Editing a minibinder against a dehydrogenase

The starting design is a 69-residue minibinder with three helices, and the modelling cannot place it on its target, a dehydrogenase, with any certainty. Every structure and binding effect described here is a computed prediction, and none is a measurement.

Target sequence: MSDMDILAIASLSPNEREAKMGQLFQQLMPLSESEQVAALHNLIKEMAEKANDEQYKNLCLTNLKLAAALPDEELKRFLAVRMKASGELPKNLAERDLNLMQESLGEVDAQIRDKITRNMQ

Starting binder: DEDAMAFRFMYLAGFLRVLLEHSEGSEDLAEEARRIVRDFLRNGEVDDDAVRLVRRLLRRLVRARRRRR

Each trial edits the best design so far, which I call the parent sequence, and is compared with it. All edits are in the binder.

Trial 1. What Y11F does to predicted binding is weaken it. The edit strips the hydroxyl from an aromatic ring in the binder's first helix. Neither version has a reliable position on the target, so I can't point to a lost contact. Y11 stays.

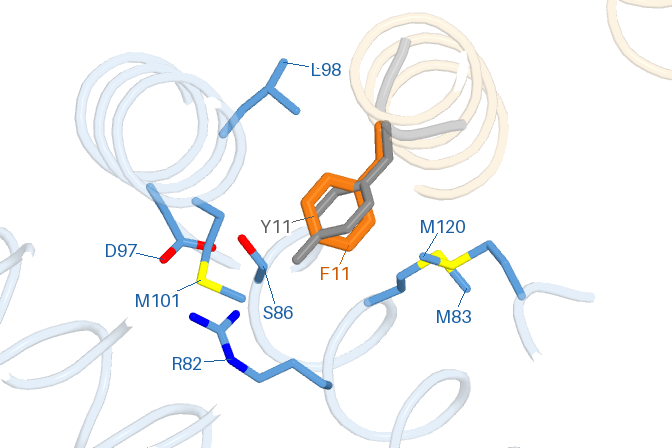
Y11F near target M83, L98, M101 and M120, with the old side chain in gray, the new one in orange and target residues in blue. Throughout, dashed lines are the polar contacts of just the one model drawn; the text goes by what most predictions agree on, which may be fewer bonds.

Trial 2. Think of F7Y/L58M/V62N as an upgrade to predicted binding. The binder now settles against a helical face of the target. In the first helix, Y7 lies against target S86, G87, A94 and L98 and hydrogen-bonds to S86 and the A94 backbone, which phenylalanine's side chain cannot do. In the third helix, N62 hydrogen-bonds to target T117, while M58 grazes T117 and M120. Polar groups finding partners may help fix the orientation, but no single edit can claim the credit. All three enter the parent sequence.

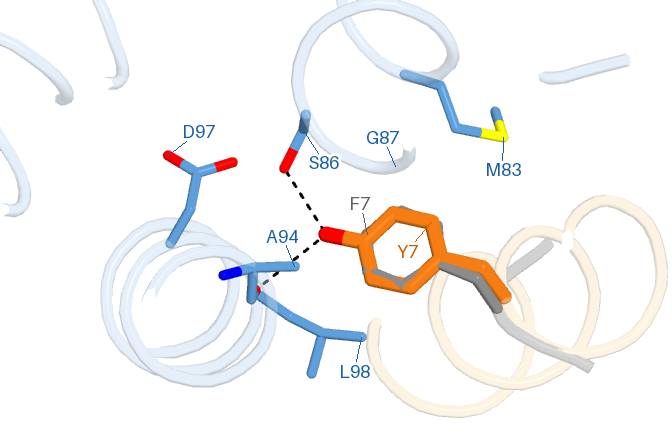
F7Y with target S86, G87, A94 and L98.

Trial 3. For F15M/E31R/R66A, predicted engagement of the target falls far below that of the parent sequence, and the placement becomes uncertain. Binder F15, in the first helix, had been nestled among target M101, Q102, L105, I116 and M120. E31, in the second helix, had no consistent partner, and R66, in the third, sat near the like charge of target R118. Losing the ring is a plausible cause, though this trial can't separate the edits. None is kept.

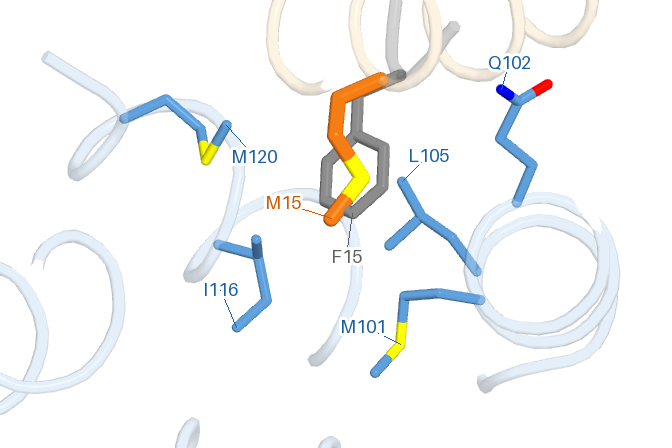
F15M with target M101, Q102, L105, I116 and M120.

Trial 4. Here's the takeaway for M10R: predicted binding improves. The methionine in the first helix only brushed target L98. Arginine rests against that leucine and forms a salt bridge with target E95. It probably suits this spot because its long hydrocarbon stem can cover a greasy neighbour while its charged tip reaches the acid. R10 joins the parent sequence.

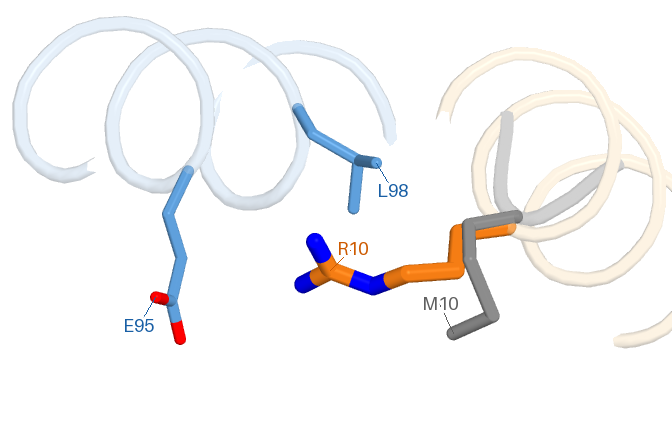
M10R with target E95 and L98.

Trial 5. The predicted consequence of R8Q/F15M/R66A is weakened binding. In the first helix, Q8 still touches target M83 but lacks arginine's hydrogen bond to the Q121 backbone, and M15 loses target I116. A66 removes the like charge near target R118. The third helix's contacts also shift: binder R55 hydrogen-bonds to the target's M120 backbone, R59 meets Q121, and N62 gains a bond to Q121 while leaving R118. Those gains apparently don't cover the losses, and the parent sequence stands.

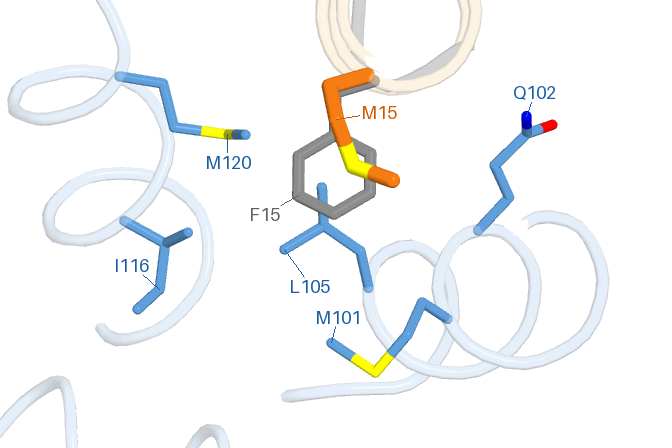
F15M with target M101, Q102, L105, I116 and M120.

Trial 6. What F15M does to predicted binding, on its own, is weaken it. Methionine holds on to target L105 and M120 but gives up M101, Q102 and I116. Both side chains are hydrophobic, so the likely difference is shape: a broad, rigid ring fills this mostly nonpolar patch better than a thin, flexible chain. F15 stays.

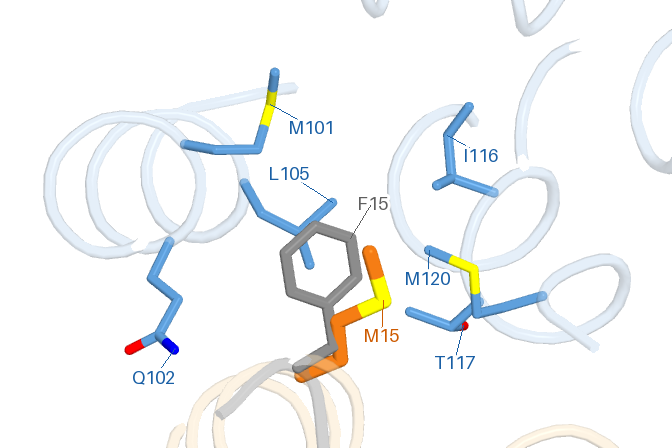
F15M with target M101, Q102, L105, I116, T117 and M120.

Trial 7. Think of D3Q/R8Y/L12Y as a downgrade to predicted binding. All three sit in the first helix. Q3 skims target L89 and K91, where D3 skimmed only K91. Y8 keeps target M83 but loses the Q121 backbone bond. Y12 picks up that bond, trading leucine's contact with target M120 for M83 and Q121. Meanwhile binder Y7 loses its bond to the target's A94 backbone, and F15 loses M101. I suspect the added rings nudge the helix out of its best fit. These edits are dropped.

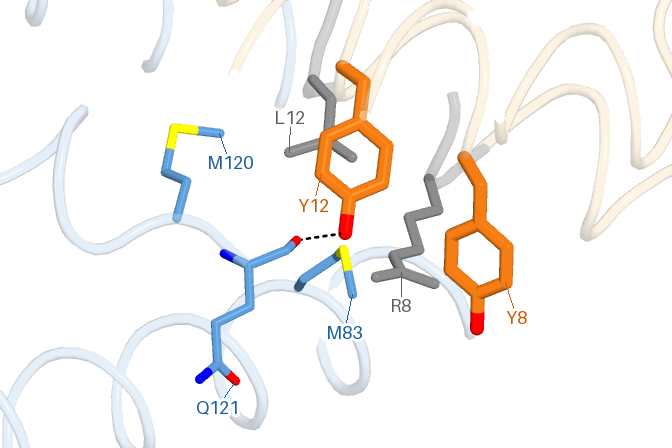
L12Y and R8Y with target M83, M120 and Q121.

Trial 8. With Y7A/H22E/M58S, predicted target engagement is greatly reduced, and no dependable pose remains. Alanine removes the ring and hydroxyl that Y7 set against target S86 and A94. Farther along the first helix, glutamate replaces a histidine that leaned on target R113, and serine replaces the methionine beside target M120. Even with an acid offered to R113, the combination seems to give up too much contact surface. The parent sequence is unchanged.

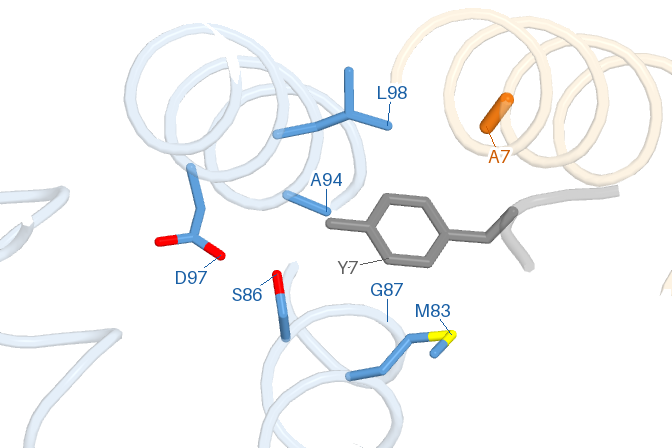
Y7A, with the variant laid onto the earlier design's pose, near target S86, G87, A94 and L98.

Trial 9. The takeaway for F15W/N62F/R66E is that predicted binding deteriorates sharply. The binder no longer has a well-defined placement. Tryptophan may be too large for the space F15 fills, and F62 cannot make asparagine's hydrogen bond to target T117. E66 might seem a natural partner for target R118, but any benefit is invisible in this company. Nothing carries forward.

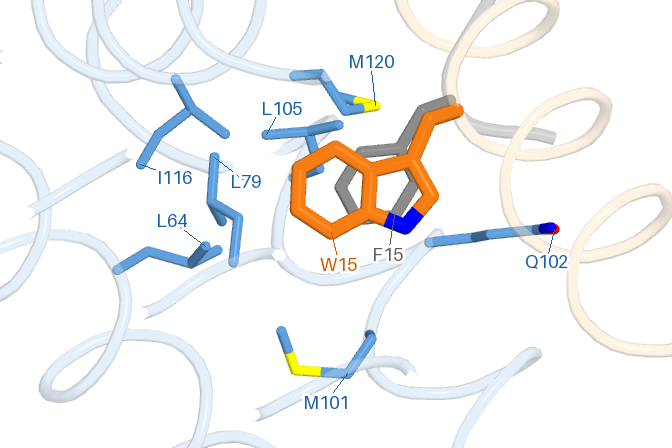
F15W with target L64, L79, M101, Q102, L105, I116 and M120.

Trial 10. The consequence of F15L/H22F/R66L is much weaker predicted binding, again without a trustworthy pose. Leucine offers less surface than F15 to the patch around target M101 and I116. F22 takes away histidine's polar atoms beside target R113, and L66 puts a greasy group near target R118. The result fits a preference for phenylalanine at 15 without isolating it. The set is discarded.

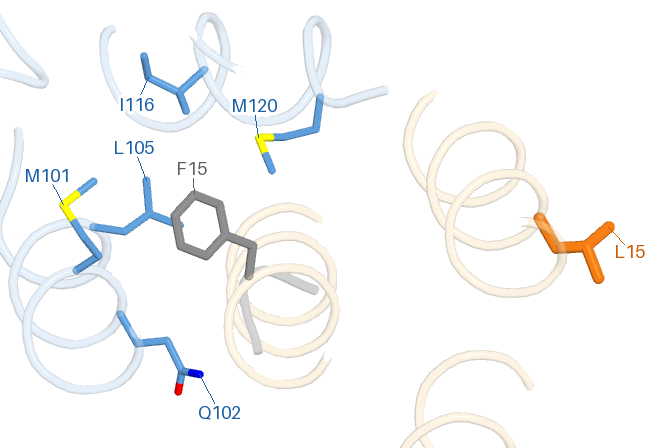
F15L, with the variant laid onto the earlier design's pose, near target M101, Q102, L105, I116 and M120.

Trial 11. What Y7N/G14E/R55T does to predicted binding is weaken it severely, leaving the pose unresolved. Asparagine can hydrogen-bond but lacks tyrosine's reach and flat face for the surface from target S86 to L98. Binder G14, in the first helix, lay just within reach of target Q102, so glutamate could crowd that spot. T55, in the third helix, is much shorter than the arginine that touched target Q121. Any of these could contribute, and none is adopted.

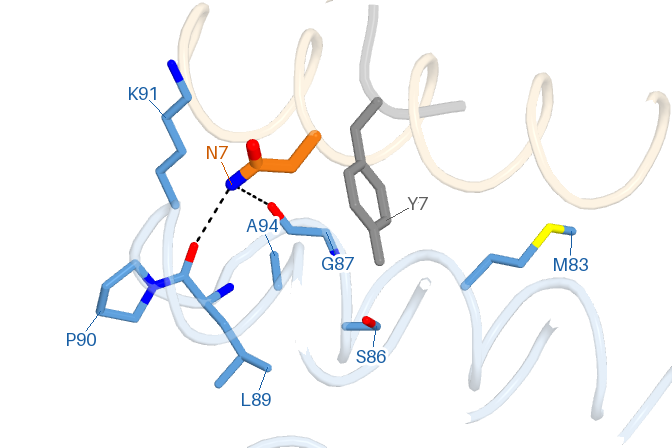
Y7N with target M83, S86, G87, K91 and A94.

Trial 12. Think of R69Q as a neutral edit for predicted binding. This is the binder's last residue, just past the third helix, and neither side chain makes a lasting target contact in this comparison. That is probably why the charge matters so little. With no clear gain, R69 stays.

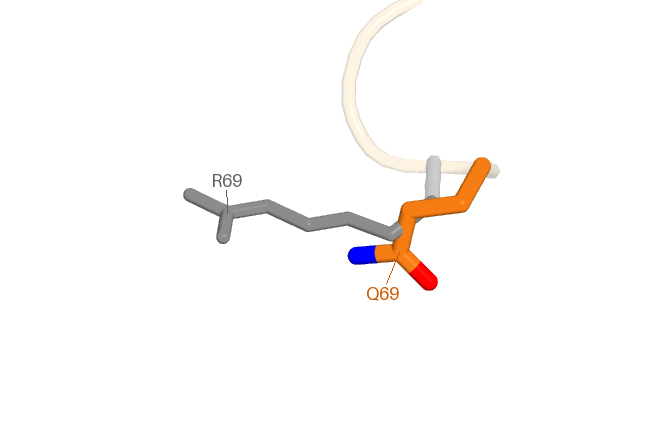
R69Q, with the old binder laid onto the new pose and no target residue close enough to draw.

Trial 13. R8E leaves predicted target engagement lower than in the parent sequence. Glutamate still touches target M83, but its charged side chain cannot donate a hydrogen bond to the Q121 backbone. The effect spreads: binder L12 gains target M83, but F15 loses M101 and Q102, and N62 loses its bond to T117. This suggests that R8 helps seat the wider interface, and it is retained.

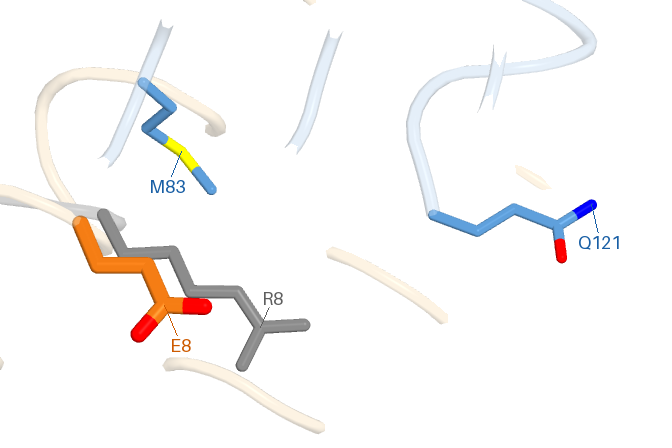
R8E with target M83 and Q121.

Trial 14. Here's the takeaway for R8A: predicted binding deteriorates badly, and the binder loses its defined position. Glutamine, tyrosine and glutamate all kept contact with target M83, and those variants still docked. Alanine is probably too short for either that contact or the Q121 backbone bond. I infer that length helps here and that arginine's tip adds something more. R8 stays.

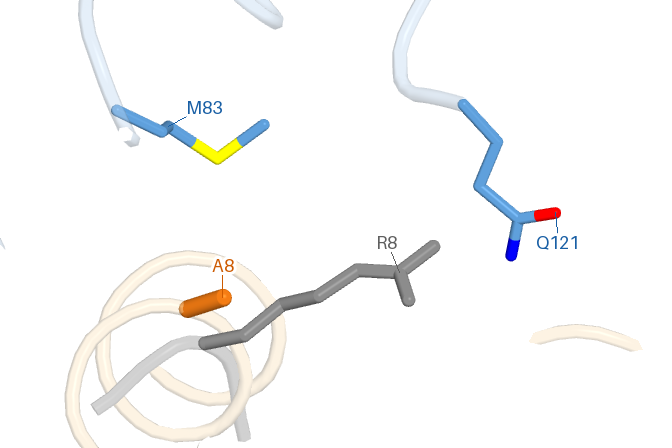
R8A with target M83 and Q121.

Trial 15. The predicted consequence of L61A is greatly strengthened binding. Neither leucine nor alanine at this third-helix position has a stable contact with the target, so the contacts don't explain the gain. A smaller side chain might let the binder's helices settle differently, but that is a guess. A61 goes into the parent sequence.

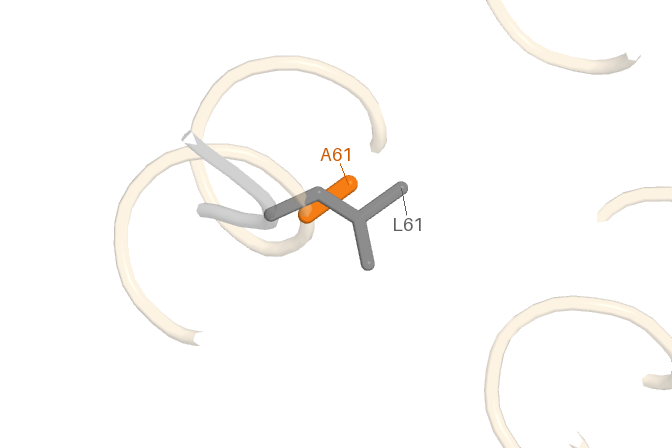
L61A, with no target residue close enough to draw.

Trial 16. What L12W/N62D/R66Q does to predicted binding is weaken it drastically, and the placement becomes unreliable. W12 puts a bulky ring where leucine fitted against target M120. D62 keeps asparagine's shape but swaps its hydrogen-bond donor for a negative charge, at a position that bonded to target T117 and touched R118. Q66 removes the like charge near R118. Crowding at 12 and altered bonding at 62 are both plausible causes. All three edits are left behind.

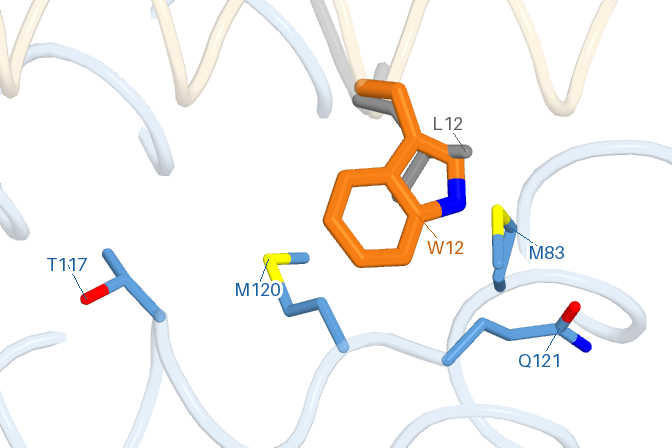
L12W with target M83, T117, M120 and Q121.

Trial 17. Think of F15M, now in the parent sequence carrying A61, as a downgrade to predicted binding. This time methionine reaches target M101, Q102, L105 and M120 but still misses I116. That contact is absent from every F15M variant with a reliable pose, which suggests the ring reaches a part of the patch that methionine doesn't fill. F15 is kept.

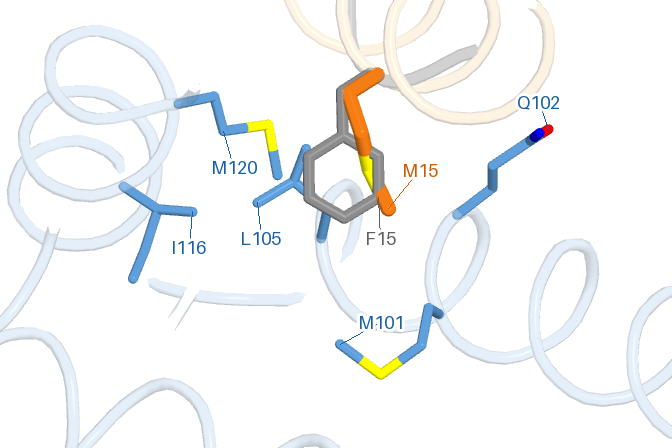
F15M with target M101, Q102, L105, I116 and M120.

Trial 18. For R66A/R68N, predicted target engagement improves on the parent sequence. Both edits remove positive charge from the end of the third helix. R66 sat close to target R118, whereas A66 has no regular partner, and position 68 has none before or after. Relief of repulsion is a reasonable reading, although neither edit is tested alone. Earlier variants that replaced R66 all fared worse, but each also changed F15 or N62, which may have hidden a benefit. Both edits are kept.

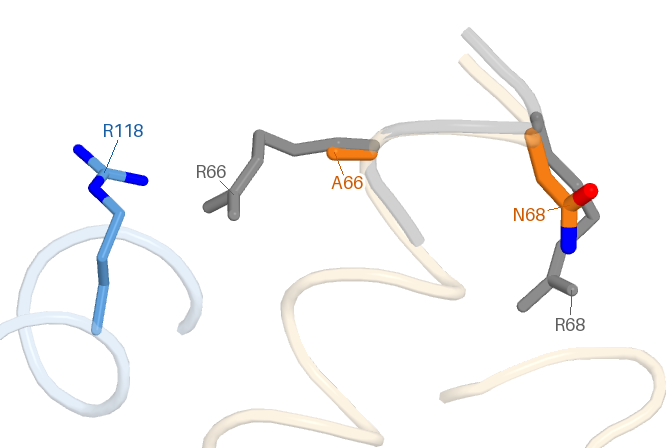
R66A and R68N with target R118.

The best design overall is the one from trial 18. It carries F7Y/M10R/L58M/L61A/V62N/R66A/R68N, has a confidently modelled interface, and is predicted to bind far better than the start.

Final binder: DEDAMAYRFRYLAGFLRVLLEHSEGSEDLAEEARRIVRDFLRNGEVDDDAVRLVRRLMRRANRARARNR

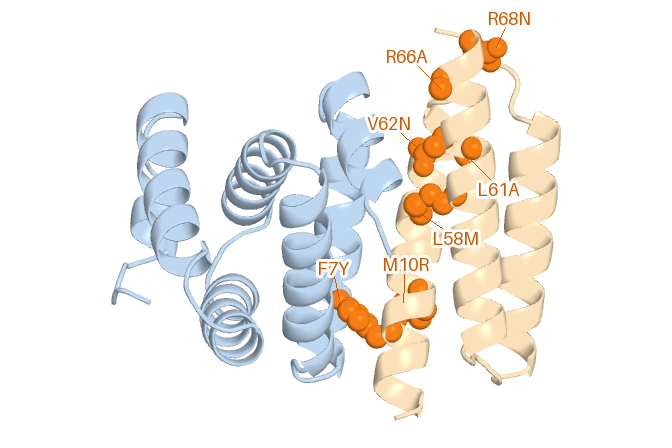
The whole final complex, with the target in pale blue, the binder in pale orange and the side chains that differ from the start as orange spheres.

So what does this target want? The predictions favor a first helix that lays hydrophobic side chains along the target's helices, with polar contacts around them. The best-supported choices are phenylalanine at binder position 15, filling the patch of target M101, L105, I116 and M120, and arginines at 8 and 10. R8 spans target M83 and the Q121 backbone, while R10 spans L98 and E95. Tyrosine at 7 supplies a ring and hydrogen bonds around target S86 and A94, though it was only ever changed alongside other residues.

The rest of that helix extends the modelled interface. Binder Y11 and L12 cover target M120, with Y11 also on M83. R17 hydrogen-bonds to target Q102, V18 meets Q102 and L105, and L19 meets T117. H22 rests by target R113 and bonds to the G106 backbone.

On the third helix, the predictions favor methionine at 58 against target T117 and M120, a neutral hydrogen-bonding side chain at 62 for T117, and, for reasons the contacts don't show, alanine at 61. Binder R55 touches target Q121. R65 and R69 form salt bridges with target D114 in the final model, although replacing R69 made little difference earlier.

The predictions argue against replacing F15 or R8, even with chemically plausible substitutes, and against removing the hydroxyl from Y11. More tentatively, since the evidence comes from combined edits, they disfavor shrinking Y7, putting bulky rings at 12, and leaving a positive charge at 66 beside target R118.